Q: The target is a GntR family transcriptional regulator from Pseudomonadota, possibly just one domain of it: MTAGIALQGSGIHAAPAPASLPQLDGNARLGELLPRDRKPLYAQFAHMLRRAITEGRLEAGAALPPERDLAAEYGVSRITIRKAIAELAEDGLLTRKQGAGTTVTRRIEQNFSRISSFSEEMTARGQLPSSAWILRAAGAVTPVEAMQLNLSPGAPVMRFHRVRIADDAPMAIEFSTVPSYCLSGIDDVSESLYAALALTGHRPVRALQRLRAVPFTGSQARLLRVEAGTPGLLIERCGFLRDGRPVEYTQSYYRGDTYDFVAELTDL

The starting binder is this nanobody: QVQLQESGGGLVQPGGSLRLSCAASGTTFRRNLVGWYRQAPGKERELVASILLPYSIEYAESVEGRFTISRDNVKNTLYLQMNSLKPEDTAMYYCRDNFNQSWGQGTQVTVSS

Here is the predicted structure of the unmutated complex.
Amino acid sequence: MTAGIALQGSGIHAAPAPASLPQLDGNARLGELLPRDRKPLYAQFAHMLRRAITEGRLEAGAALPPERDLAAEYGVSRITIRKAIAELAEDGLLTRKQGAGTTVTRRIEQNFSRISSFSEEMTARGQLPSSAWILRAAGAVTPVEAMQLNLSPGAPVMRFHRVRIADDAPMAIEFSTVPSYCLSGIDDVSESLYAALALTGHRPVRALQRLRAVPFTGSQARLLRVEAGTPGLLIERCGFLRDGRPVEYTQSYYRGDTYDFVAELTDL
Amino acid sequence: QVQLQESGGGLVQPGGSLRLSCAASGTTFRRNLVGWYRQAPGKERELVASILLPYSIEYAESVEGRFTISRDNVKNTLYLQMNSLKPEDTAMYYCRDNFNQSWGQGTQVTVSS
């Protein structure tokens, strides 16, 4: 007998993505509009929708009901609903597709264990990266920069400070410093710092980075179109060449409401 | 070479208004941090207002609600609308393109009673 008891295949089932992603149920789930309040109705609706997204009551990928249905449900004009949705789309919380409706923007899952630039990550996701420039300047190294970049006091560096943007939505505030010997000049960097470094043979091949949770200041929140005190993810990276020289010190403030940083852990 | 040219300063009575302009050449103001600074006699130059993106504007506390910064990207010109002017607003006003670390020559604003 032992007869042929077939070995059971794997008992492990890959769970499919949840087929029942939360949908807006329609009735009073977002909150209540107050026509006599000082805030315009569109701002009230935008606030309710934002809270639902950030609190997880509307999950990534969830579809919103059509604008007509929302307008009817909340007793407001379609223009009011459209304006609120447009505001959240500009903030990067909603994604609109022509003829296909509006969904809660899927969170970006960035590989925390791989060296890549913001531009490379966004391009790989099919998004258009761009920048709003706070500062692009040469200068002398600060003590912190000197320590991180292993440079002597007074050594020349180049600094690149900017708001990083994907498909017109602000995503991160980035402060990068590199030794001046890594580039011909500050104009070498148009969009991607790593692309510019690669052209001179100074693209990092190894990095150490740290992640901290921080609340955004009022100024940071305005730059990122989030509320003051919104949780942010501060990533500090020190990048190294193959020969061990540090060539990048970057502090990046990512929106905590749009980013997940993911790492696969193994024993070996 | 970046050049910044301010205009619109002058003598005005308290409570009056002025509109400063800064025309830029050799750079574009679009998506650069640009702003207005002022320097009163014997004082350090201080930020008055700055703009990076349409929704990202900063004002000094002393001018908030009275001054409005704006930018015309087609004309490549930065503006400062100054209302309800006070004698303490008397200063040389400078346009700055922080991306290029460039300053204009300045325009004098004098508010006298």

How does it sit?

A: All structures and binding outcomes here come from computation, not measurement. Numbering runs sequentially along each chain, with no antibody scheme. The binder's CDR1 pairs backbone to backbone with a target strand at Trp133, and CDR3 lies along that strand as far as Ala137. CDR2 touches the target's Ala132 and reaches Ser219, Arg222 and Arg225, on a helix and the loop after it.

Q: In CDR3, the binder's Asn98 hydrogen-bonds to the backbone of the target's Ile134. What is your call on N98G: keep, cut, or indifferent?

A: Cut; predicted binding worsens greatly, and no reliable pose emerges. Glycine has no side chain to make that bond, and it may also loosen the loop.

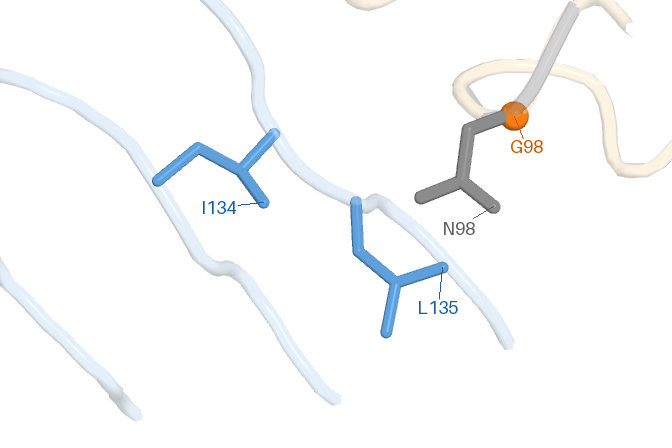
N98G laid onto the earlier pose near the target's Ile134 and Leu135, with the old side chain gray, the new residue orange and target residues blue. Dashes in these pictures mark polar contacts in a single prediction; some don't hold up in repeat predictions, and the text doesn't count them.

Q: Arg31 in CDR1 forms a salt bridge with the target's Asp168, hydrogen-bonds to Ser130, rests against Ala132 and pairs its backbone with Trp133. How would you describe the impact of R31Y?

A: Strongly negative, by prediction, with no dependable placement of the binder. Tyrosine lacks the positive charge that probably anchors this position to Asp168.

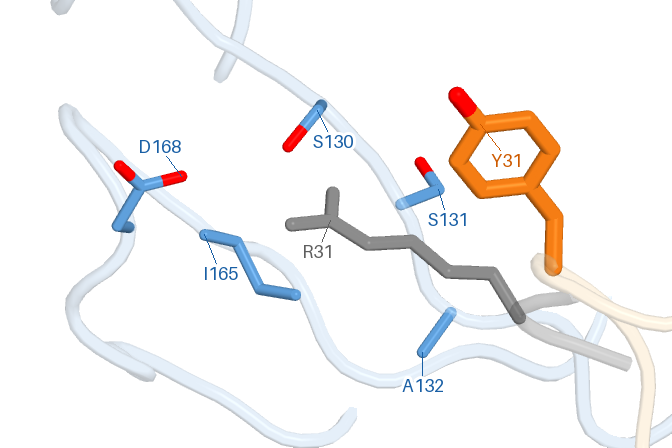
R31Y beside the target's Ser130, Ser131, Ala132, Ile165 and Asp168.

Q: Its neighbour Asn32 only grazes the target's Trp133. After N32T, how does the binder compare with the best design so far?

A: It is predicted to bind better, so N32T is carried forward. Threonine also just grazes Trp133, so its contacts don't explain the gain. Its small, branched side chain might help shape CDR1.

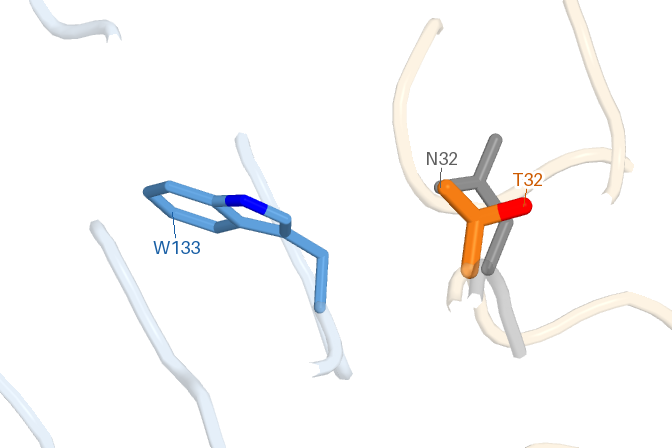
N32T next to the target's Trp133.

Q: In this design, Asn98 still bonds to the target's Ile134, and also touches Leu135 and makes a backbone hydrogen bond with Arg136. Does N98S favour binding or disfavour it?

A: The prediction disfavours it, so Asn98 stays. Serine merely brushes Ile134 and Arg136. Taken with glycine, this suggests the position needs asparagine's reach to bond with the strand.

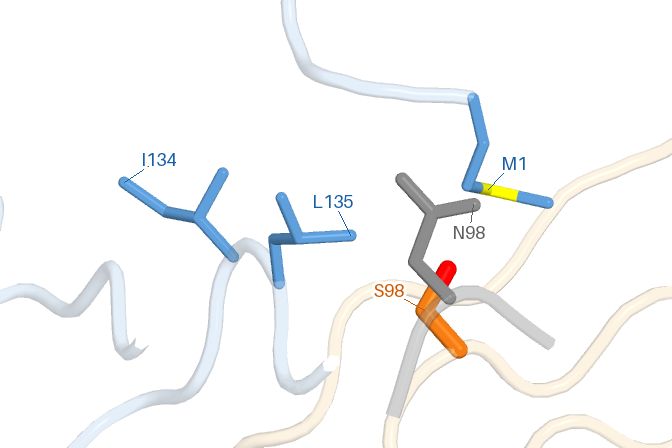
N98S with the target's Met1, Ile134 and Leu135.

Q: Phe99 in CDR3 lies against the target's Trp133 and Arg136, and its backbone hydrogen-bonds to Arg136. Does F99Y push affinity up or down?

A: Up, as modelled, and F99Y joins N32T. Tyrosine keeps those contacts and adds another hydrogen bond to Arg136. Its hydroxyl probably gives the arginine a polar partner while the ring stays seated.

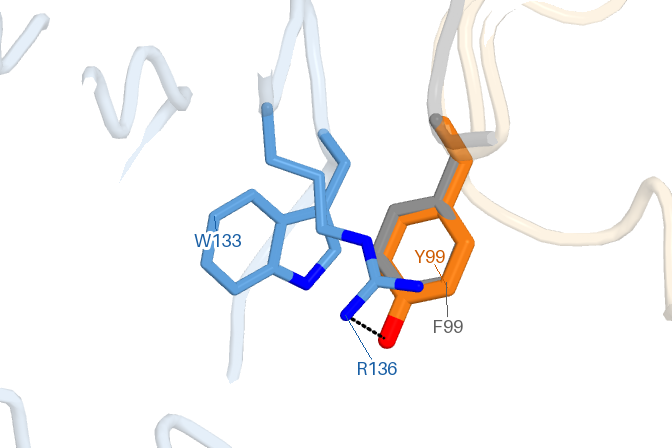
F99Y against the target's Trp133 and Arg136.

Q: Leu52 in CDR2 sits against the target's Ala132. Keep, cut, or indifferent on L52F?

A: Cut; computed binding falls sharply, and the complex has no trustworthy pose. A rigid, larger ring may not fit where leucine nestles against the strand.

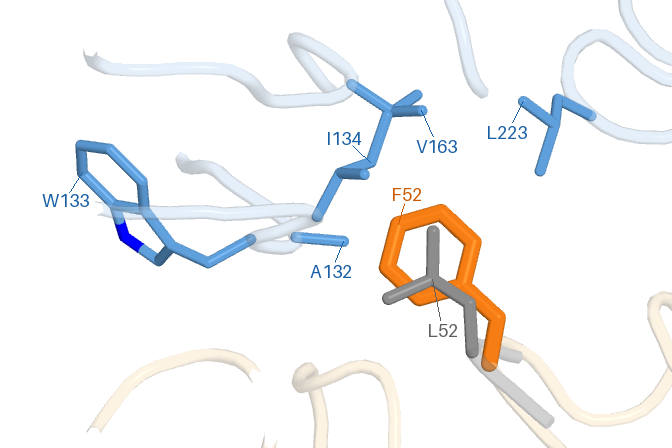
L52F among the target's Ala132, Trp133, Ile134, Val163 and Leu223.

Q: Tyr99 now packs against the target's Trp133 and Arg136 and hydrogen-bonds to the latter. What impact would Y99L have?

A: Negative, the prediction says, so tyrosine stays. Leucine touches Trp133, Leu135 and Arg136 but loses both hydrogen bonds. Elsewhere, the binder's Leu52 gains contact with the target's Leu223, while its Gln101 picks up Leu135 and loses a bond to the Arg136 backbone. The added greasy contacts apparently cannot replace the ring and the polar bonds.

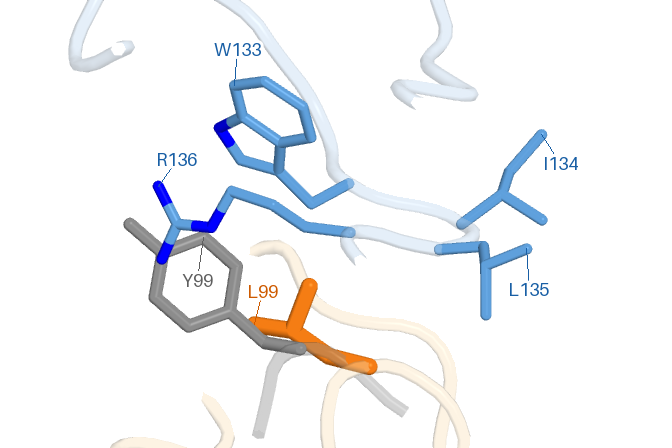
Y99L along the target's Trp133, Ile134, Leu135 and Arg136.

Q: Thr32 has just that faint contact with the target's Trp133. How does the T32L candidate compare with the best design so far?

A: It is expected to bind far worse, with no convincing pose. So faint a contact cannot account for that. Leucine's greasy bulk may disturb the loop between the binder's Arg31 and Leu33, which both pair with the target strand.

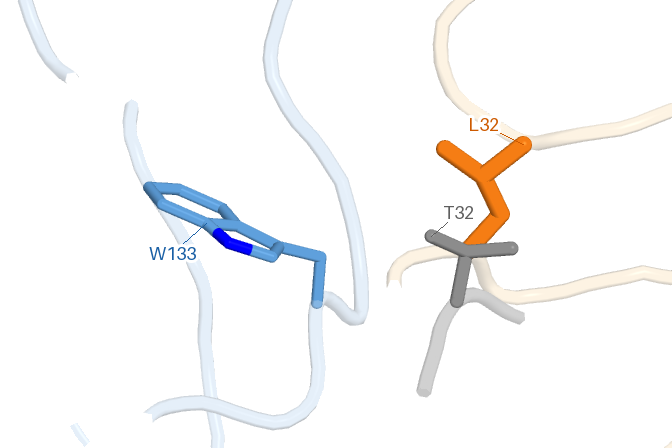
T32L laid onto the earlier pose, beside the target's Trp133.

Q: Glu58 in CDR2 makes a salt bridge with the target's Arg222. Is E58P favourable or unfavourable?

A: Heavily unfavourable in the prediction, which cannot place the binder with confidence. Proline removes the negative charge and constrains the backbone, and either could be responsible.

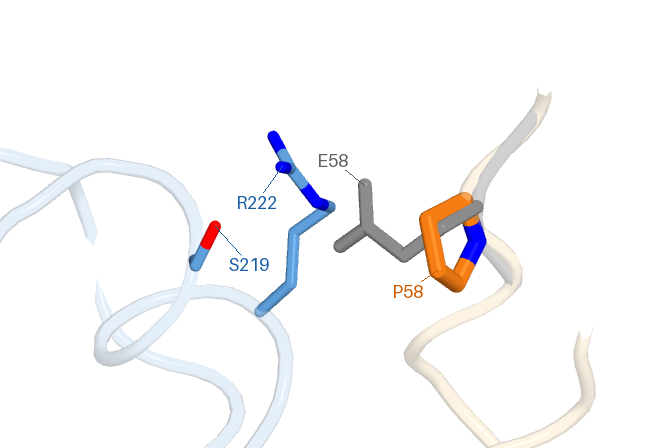
E58P laid onto the earlier pose, near the target's Ser219 and Arg222.

Q: Back to Tyr99, with its ring on the target's Trp133 and Arg136 and its bonds to that arginine. Does Y99W move affinity up or down?

A: Far down, by prediction. Tryptophan keeps the packing and the backbone bond but loses the extra hydrogen bond. Phenylalanine lacked that bond too, so the contacts don't fully explain so large a drop. The double ring may be an awkward fit.

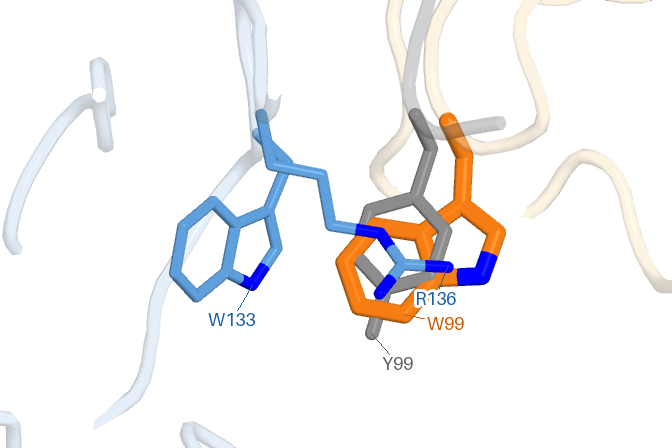
Y99W against the target's Trp133 and Arg136.

Q: Tyr55 in CDR2 leans on the target's Arg225. What is your call on Y55F?

A: Indifferent; predicted binding is about level, and the change is not adopted. Phenylalanine keeps Arg225 and also touches Pro170. The tyrosine hydroxyl seems to contribute little here.

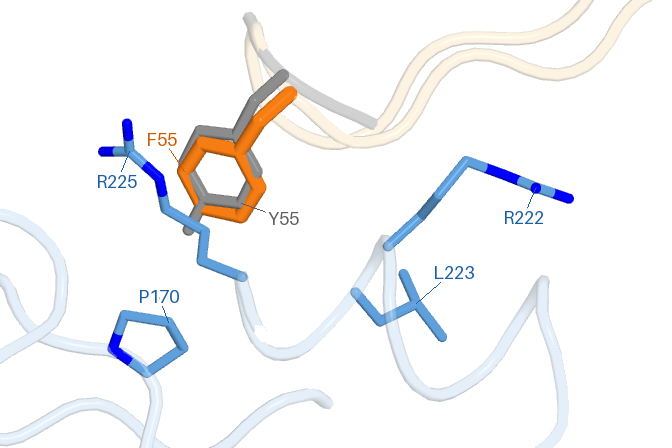
Y55F near the target's Pro170, Arg222, Leu223 and Arg225.

Q: Arg31 retains its contacts with the target's Ser130, Ala132, Trp133 and Asp168, and now touches Ile165 too. How would you describe the effect of R31G?

A: Severely negative, as computed, with no reliable pose. Glycine could still pair through its backbone, but offers no side chain. Since tyrosine also fared badly, the position probably needs arginine's charge and reach, and not simply bulk.

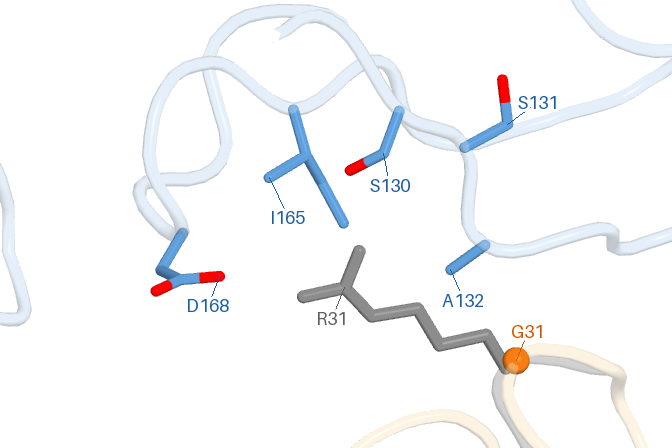
R31G with the target's Ser130, Ser131, Ala132, Ile165 and Asp168.

Q: Position 55 is still tyrosine, resting on the target's Arg225. After Y55W, how does the binder compare with the best design so far?

A: It is predicted to bind better, and Y55W is added to N32T/F99Y. Tryptophan covers Pro170 and Arg225 and hydrogen-bonds to the backbone of Leu223, presumably through its ring NH. Phenylalanine reached Pro170 without benefit, so the new bond or the broader ring is the likelier cause.

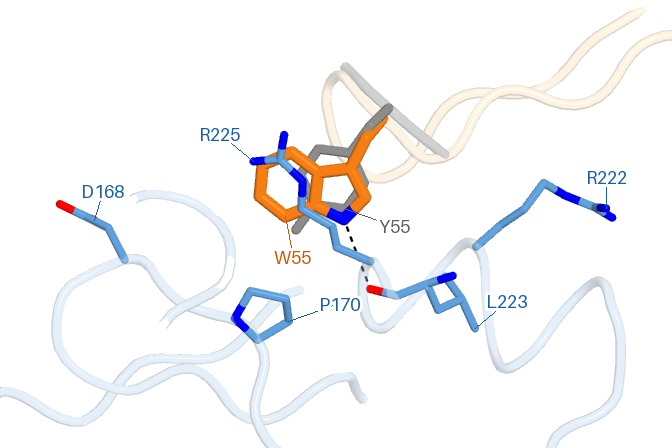
Y55W among the target's Asp168, Pro170, Arg222, Leu223 and Arg225.

Q: Asn100 in CDR3 hydrogen-bonds to the target's Arg136. Does N100Q favour binding or disfavour it?

A: It disfavours predicted binding, so Asn100 stays. Glutamine loses the bond and scarcely meets Arg136. Its extra carbon probably puts the same amide out of position.

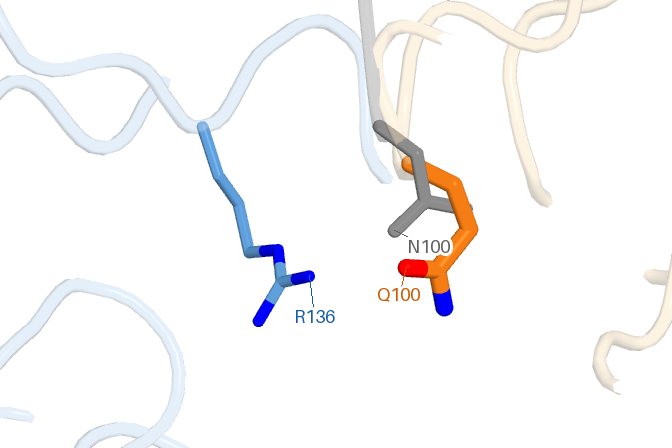
N100Q beside the target's Arg136.

Q: Which design is best overall?

A: The one carrying N32T/Y55W/F99Y, which has a confidently modelled interface and is predicted to bind far better than the start: QVQLQESGGGLVQPGGSLRLSCAASGTTFRRTLVGWYRQAPGKERELVASILLPWSIEYAESVEGRFTISRDNVKNTLYLQMNSLKPEDTAMYYCRDNYNQSWGQGTQVTVSS

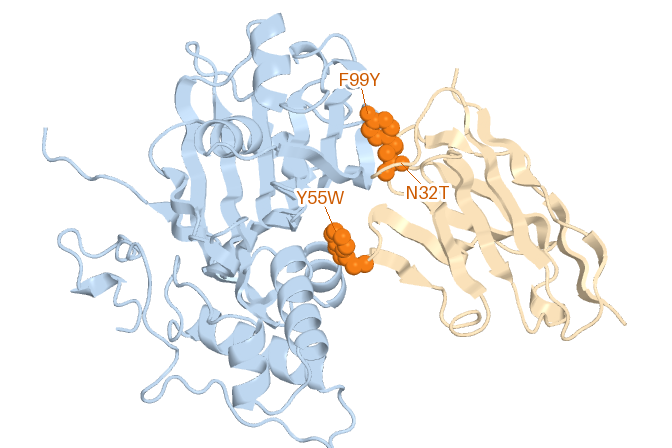
The final complex, with the target pale blue, the binder pale orange and the side chains that differ from the start as orange spheres.

Q: What does this target want from a binder?

A: The predictions favour a binder that follows the target strand from Ser130 to Ala137. In CDR1, Arg31 and Leu33 pair with the Trp133 backbone, and Arg31 supplies a long, positive side chain for Asp168. Between them, small threonine does best of the residues tried.

In CDR3, they favour asparagine at 98 and 100, bonding to the target's Ile134 backbone and Arg136 respectively. Tyrosine at 99 packs against Trp133 and Arg136, though its extra hydrogen bond is not seen in the final model. In CDR2, they favour leucine at 52 against the target's Ala132, glutamate at 58 opposite Arg222, and tryptophan at 55, spanning Pro170 and Arg225 and bonding to the Leu223 backbone.

They argue against removing the charged partners at 31 and 58, shortening Asn98, lengthening Asn100, putting leucine at 99, or adding bulk at 32, 52 or 99. Of the positions tested, only 55 is predicted to reward a larger ring system.